# Side-chain swaps in a nanobody designed against a Nocardia DUF4440 protein

The target is a DUF4440 domain-containing protein from Nocardia, possibly a single domain of it: METQGFIDEIIDFHVAVTELFAGTAPDRAGAVDALLDRFDPEFTMITPVGGVLTKAGLRNLFQDGFGKTPDLVIDITEIVPIATTATSGLVRYAEFQRAGTDAILRRSTAYFVRAEGRVLWRHLHETFADS

The starting nanobody is: QVQLVETGGGLVQAGGSLRLSCAASGSTSGIKAMGWFRQAPGKEREFVATIEWILGYPYYADSVKGRFTISRDNGKNMVYLQMHSLKPEDTAIYYCAANVNSGGLLSDKYDYWGQGTQVTVSS

Predicted complex (target, then binder):
Amino acid sequence: METQGFIDEIIDFHVAVTELFAGTAPDRAGAVDALLDRFDPEFTMITPVGGVLTKAGLRNLFQDGFGKTPDLVIDITEIVPIATTATSGLVRYAEFQRAGTDAILRRSTAYFVRAEGRVLWRHLHETFADS
Amino acid sequence: QVQLVETGGGLVQAGGSLRLSCAASGSTSGIKAMGWFRQAPGKEREFVATIEWILGYPYYADSVKGRFTISRDNGKNMVYLQMHSLKPEDTAIYYCAANVNSGGLLSDKYDYWGQGTQVTVSS
């Protein structure tokens, strides 16, 4: 089902992100590249601190962040498809992050495209949320 | 509540480097981001840099991009501002600030503030 593929990617991506930042990814040399392959070449993101990242900016973030947060836990909830077609999806969700005693809730809106049978992140907008 | 203490300010010649530190204490578990602001005499306080508290997404004012680096020490409640290629126009009191309740770059989005540390860049 087209919608389920976008939902599955949201969940699977955050597992991979957790493994990268926690340093538990099985192939450190390839983990950054594998994570970046999930993104469309034209990907952009508005971060919760107000920055705009491109795919190149994500590469820097993932490279610098590898293994830096060994106790990271990410829980994804409140996944709501807003609009989907056979080849695209706009989905919102909540992301709860914990690292030690630190905790942040984000609310995210993601836009996906399908290319050659693959789900790719095309745009992401995230905000801090009050819990 | 959160207490913030800056250190590392001082006098430096143009082209030089300084590293500012900010120690956070108290009820730090609610911090979403920490940032640096600066205020020169007779000017409004301006944004310098911010860092997302868990995954470390940085963001910089255009005037400092490429010259300044914000970072967080994992396992510590410390934020750093590494400053390189300092210019006389960087002269200001530098304030550390913590965002607990709301996001954004504007100074009114930051709930807790340090006392500030003076940075003076001589020609």

The site spans target strands, loops and helices, offering hydrophobic side chains (Phe21, Val49, Leu61, Phe128) and charged ones (Asp102, Arg106, Asp130). The nanobody approaches mainly through its CDR1 and CDR2 loops. All structures and binding outcomes here are computational predictions, not measurements. Numbering is sequential along each chain, without an antibody scheme, and residues belong to the nanobody unless assigned to the target.

## CDR2 and the contact with target Phe128

The first mutant, p.Leu55Gly + p.Tyr57Lys, is predicted to bind far more weakly than the starting design. Originally, Leu55 rests against target Phe21, Leu72 and Gln97, and Tyr57 against target Met45, Thr47, Pro48 and Leu61. The mutant yields no reliable bound structure, plausibly because it removes one hydrophobic side chain and puts a charge in place of the other.

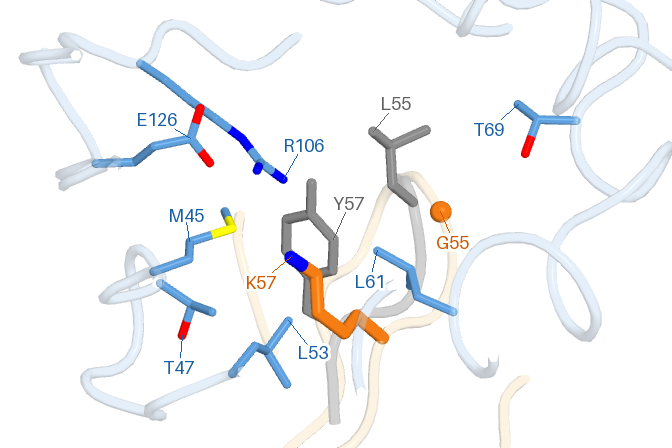
The p.Leu55Gly + p.Tyr57Lys swaps near target Met45, Thr47 and Leu61, with old side chains gray, new ones orange and target residues blue. In every panel, a dashed line is a polar contact in that particular model; only those that persist from model to model count as bonds in the text.

For p.Ile54Val + p.Tyr59Thr, the predicted effect is neutral. Valine keeps isoleucine's packing against target Gln97, Asp102, Ala103 and Ile104, losing only Arg98. Thr59 gives up tyrosine's contact with target Gly51 and merely grazes target Val49. The starting design remains the current lead.

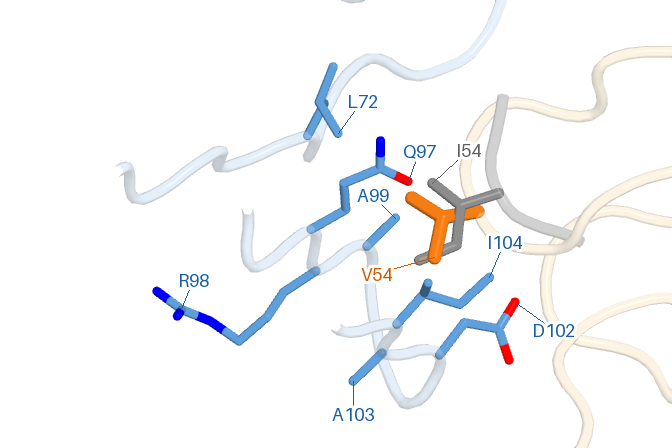
The p.Ile54Val swap beside target Gln97, Arg98 and Ile104.

In CDR1, p.Lys32Arg + p.Ala33Leu is predicted to bind more tightly and becomes the current lead. Arginine preserves lysine's contacts with the target: packing on Phe128, a hydrogen bond to the Ala129 backbone and a salt bridge to Asp130. Leucine reaches target Val49 as well as Phe128, and this added hydrophobic cover may help. Elsewhere, new hydrogen bonds join Ser29 to target Ala103 and Tyr59 to target Thr47.

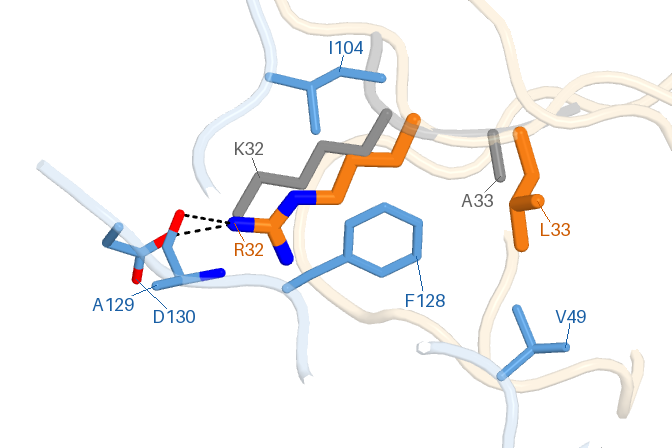
The p.Lys32Arg + p.Ala33Leu swaps beside target Val49, Phe128 and Asp130.

The predicted effect of p.Gly30Ala + p.Leu33Ile is negative. Position 30 makes no lasting contact before or after, and Ile33 touches the same target residues as leucine. However, both newly gained hydrogen bonds disappear, suggesting that the added methyl group or isoleucine's branching near the backbone shifts the loop.

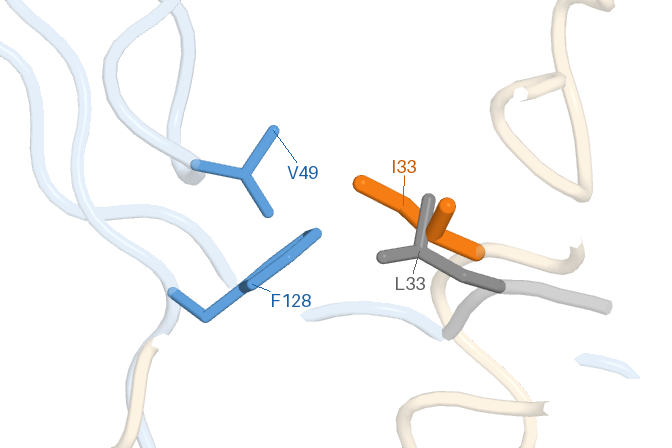
The p.Leu33Ile swap beside target Val49 and Phe128.

Back in CDR2, p.Ile54His + p.Leu55Ile is predicted to bind much more weakly. Histidine adds hydrogen bonds to target Thr69, Gln97 and Asp102, but Ile55 no longer reaches target Leu72, and framework Arg72 loses its salt bridge to target Asp102. The new polar bonds may not repay the cost of burying histidine.

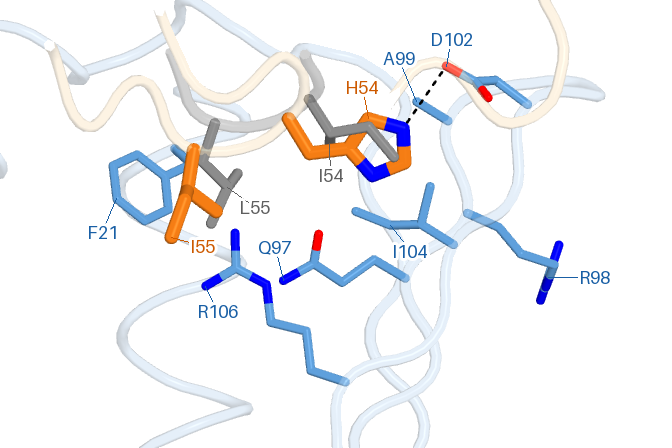
The p.Ile54His + p.Leu55Ile swaps near target Phe21, Gln97 and Asp102.

The p.Ile54Leu + p.Leu55Phe mutant also has a negative predicted effect, though a smaller one. Phe55 keeps leucine's partners, while Leu54 loses target Ala103 and gains a backbone hydrogen bond to target Thr69. Trp53 packing and the Arg72 salt bridge, both with target Asp102, are lost. Since both swaps remain hydrophobic, shape probably matters here too.

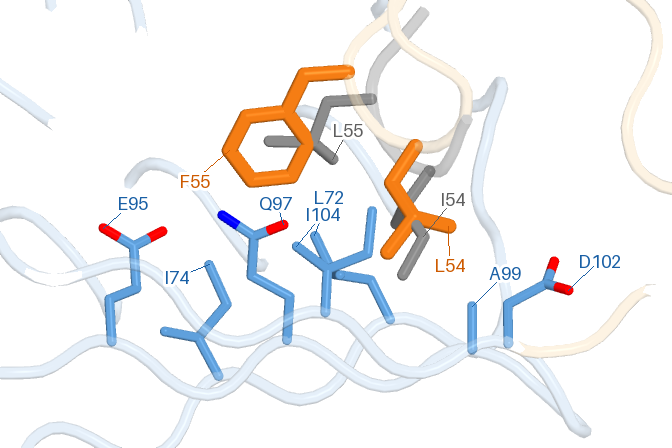
The p.Ile54Leu + p.Leu55Phe swaps near target Leu72, Gln97 and Ile104.

## Target Asp102 and the edges of the interface

With p.Gly30Arg + p.Ile31Arg, the nanobody is predicted to bind more tightly, and both swaps enter the current lead. Gly30 had no stable contact, and Ile31 only brushed target Ile104. Both arginines now hydrogen-bond through their backbones to target Asp102; Arg31 also forms a salt bridge with it, and Arg30 with target Asp130. Thr28 gains hydrogen bonds to target Thr101. Positive charge appears to suit this acidic patch.

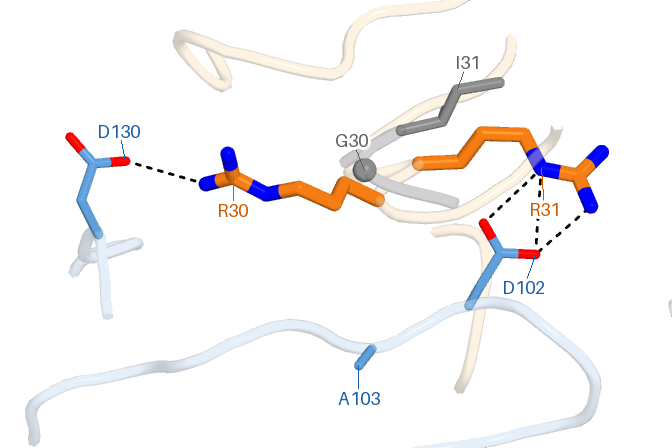
The p.Gly30Arg + p.Ile31Arg swaps beside target Asp102, Ala103 and Asp130.

For p.Trp53Tyr + p.Asn101Tyr, the predicted effect is strongly negative. Tyr53 still lies against target Asp102 but lacks tryptophan's hydrogen bond to it. In CDR3, Tyr101 loses asparagine's marginal contact with target Asp130. Hydrogen bonds from Thr28, Ser29 and Tyr59 also go, so the indole may help position its surroundings, although neither swap is tested alone.

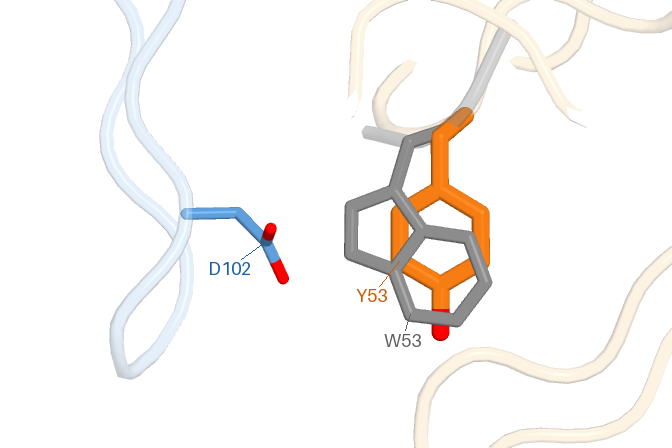
The p.Trp53Tyr swap beside target Asp102.

The p.Tyr57Leu + p.Ser102Gly mutant has a positive predicted effect and takes over as the current lead. Leu57 retains tyrosine's packing against target Leu53 and Leu61 and adds target Thr47, which Tyr59 now also leans on. Position 102 only skims target Phe128 either way. A compact aliphatic side chain at 57 may fit better, but glycine could contribute through loop flexibility.

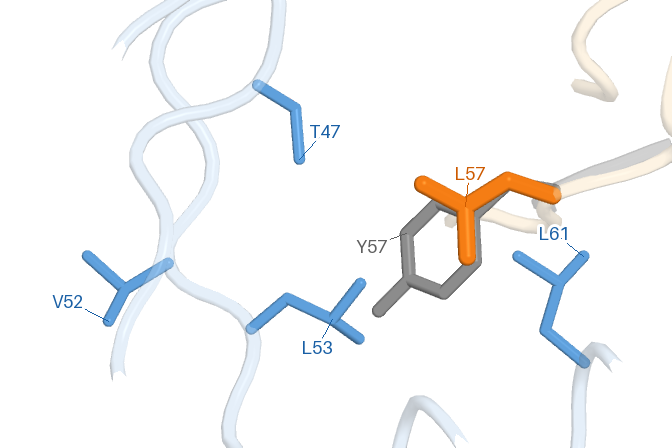
The p.Tyr57Leu swap beside target Thr47, Leu53 and Leu61.

Predicted binding is essentially unchanged by p.Arg30His + p.Gly103Glu, which is not retained. In the current lead, Arg30 no longer shows its salt bridge, only the backbone bond to target Asp102. Histidine keeps this and adds a hydrogen bond to the target Ala103 backbone. Glu103, like glycine, stays at the fringe of target Pro48, Val49 and Phe128.

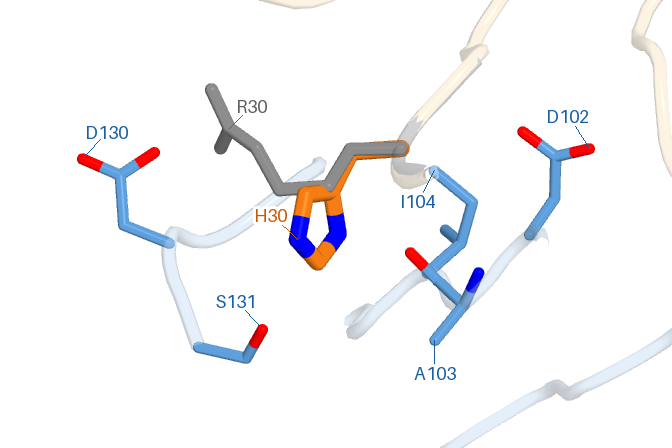
The p.Arg30His swap near target Asp102, Ala103 and Asp130.

## CDR1 and CDR2 along the target strands

The p.Ile54Glu + p.Tyr59Thr mutant is predicted to bind far more weakly. Ile54 had nestled against target Gln97, Arg98, Ala99 and Ile104, and Tyr59 had hydrogen-bonded to target Thr47; now no dependable complex emerges. Thr59 was tolerated earlier, albeit in another background, so a buried carboxylate near target Asp102 is the likelier cause.

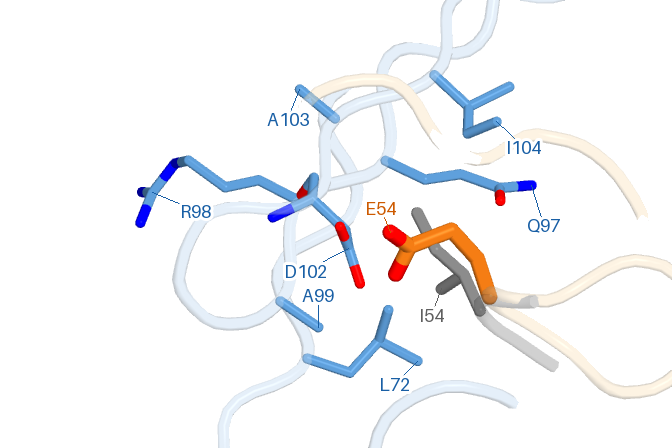
The p.Ile54Glu swap near target Gln97, Asp102 and Ile104.

A large negative effect is predicted for p.Arg30Tyr + p.Arg32Trp. Tryptophan packs against target Ile104, Phe128 and Ala129, but forfeits arginine's salt bridge and hydrogen bond. Tyr30 touches target Ala103 and Ser131, while backbone bonds from positions 28 to 31 are lost. Aromatic packing seems a poor substitute for this polar network.

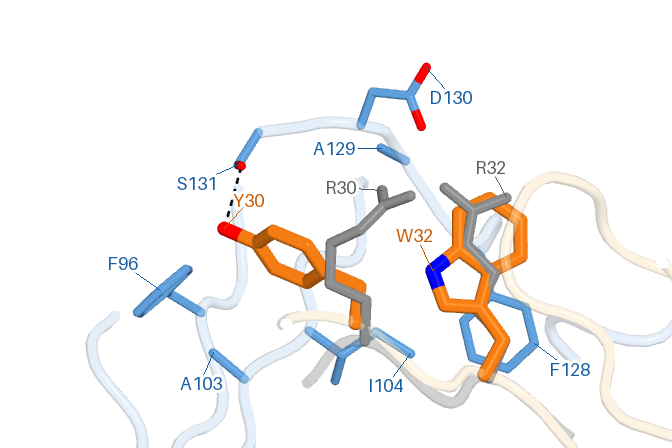
The p.Arg30Tyr + p.Arg32Trp swaps near target Ala103, Phe128 and Asp130.

The predicted effect of p.Arg30Lys + p.Gly102Thr is neutral, leaving the current lead in place. Lysine keeps the backbone bond to target Asp102, and threonine, like glycine, hardly meets target Phe128. Neither side chain appears to do much at the interface.

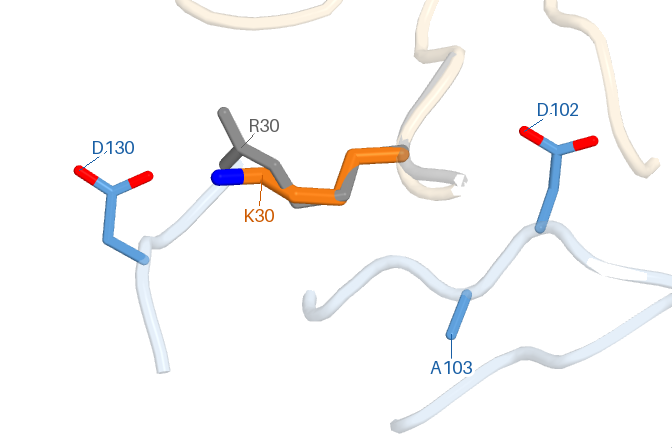
The p.Arg30Lys swap near target Asp102 and Asp130.

With p.Arg32Pro + p.Leu33Val, the nanobody is predicted to bind much more weakly. Val33 keeps target Val49 and adds target Phe128. Proline packs against target Ile104 and Phe128 but cannot reproduce arginine's bonds to target Ala129 and Asp130. Hydrogen bonds from Thr28 and Ser29 also vanish, perhaps because the rigid ring distorts CDR1.

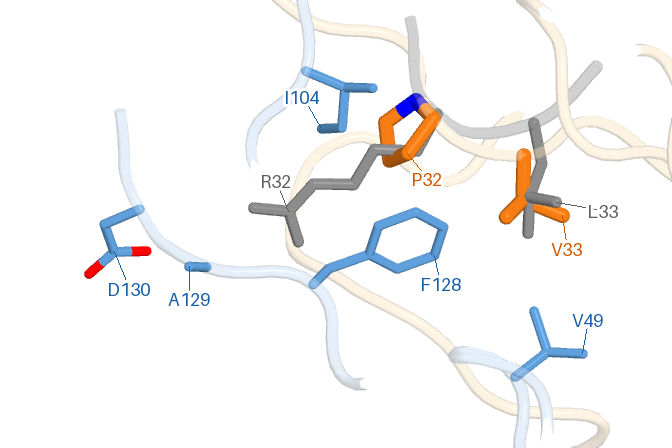
The p.Arg32Pro + p.Leu33Val swaps near target Val49, Phe128 and Asp130.

No appreciable change is predicted for p.Arg30Asn + p.Lys109Asp, and it is not carried forward. Asparagine keeps the backbone bond to target Asp102 and adds a bond to target Ala103, while Thr28 and Ser29 lose hydrogen bonds. Position 109 has no persistent contact with either charge. Position 30 therefore seems not to need a positive side chain.

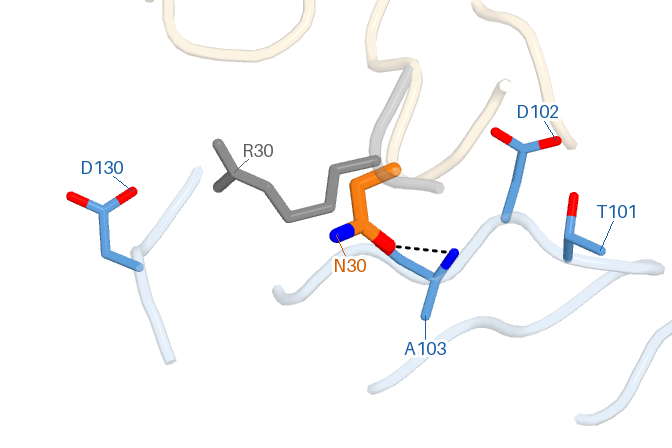
The p.Arg30Asn swap near target Thr101, Asp102 and Ala103.

For p.Ser29Asp + p.Ile54Arg, the predicted effect is strongly negative. Ser29 had made backbone bonds to target Asp102 and Ala103, and Ile54 had packed between target Gln97 and Ile104; the mutant gives no credible binding arrangement. Aspartate may be repelled by target Asp102, and arginine may be too large and polar for isoleucine's place.

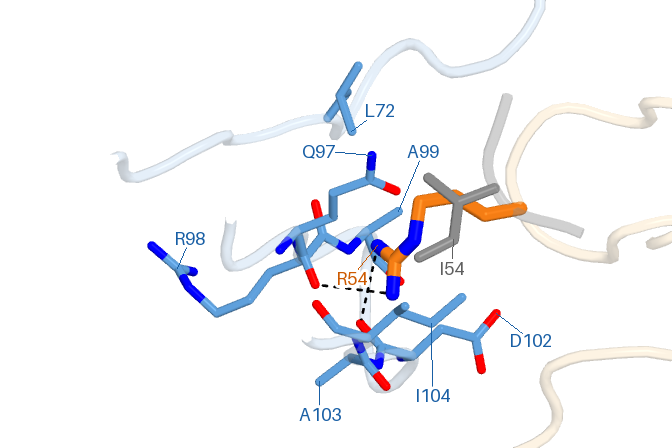
The p.Ile54Arg swap near target Gln97, Arg98 and Ile104.

## The interface as a whole

The best design carries p.Gly30Arg + p.Ile31Arg + p.Lys32Arg + p.Ala33Leu + p.Tyr57Leu + p.Ser102Gly. It is predicted to bind far more tightly than the starting nanobody, with a confidently modelled interface.

Its sequence is: QVQLVETGGGLVQAGGSLRLSCAASGSTSRRRLMGWFRQAPGKEREFVATIEWILGLPYYADSVKGRFTISRDNGKNMVYLQMHSLKPEDTAIYYCAANVNGGGLLSDKYDYWGQGTQVTVSS

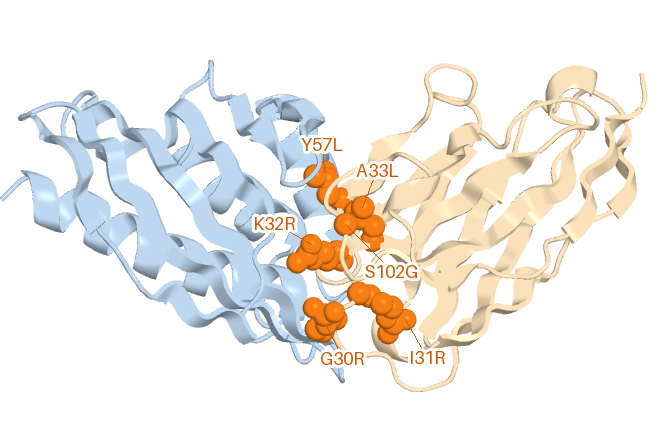
The final complex, with the target pale blue, the nanobody pale orange and side chains that differ from the start as orange spheres.

The predictions favor a polar CDR1 beside a largely hydrophobic CDR2, although paired swaps leave individual contributions uncertain. In CDR1, they favor backbone bonds from positions 28 to 31 to target residues 101 to 103, with positive side chains at 31 and 32 meeting target Asp102 and Asp130. Leu33 covers target Val49. Position 30 accepts several polar side chains, and CDR3 positions 102, 103 and 109 appear permissive.

In CDR2, the favored design keeps Glu52 paired with target Arg106 and Trp53 hydrogen-bonded to target Asp102. It places a small β-branched hydrophobe at 54, leucine at 55 against target Phe21 and Leu72, and leucine at 57 against target Leu53 and Leu61. The predictions argue against charge or histidine at 54, glycine at 55 combined with lysine at 57, aspartate at 29 combined with arginine at 54, and swaps at 32 that sacrifice the salt bridge to target Asp130.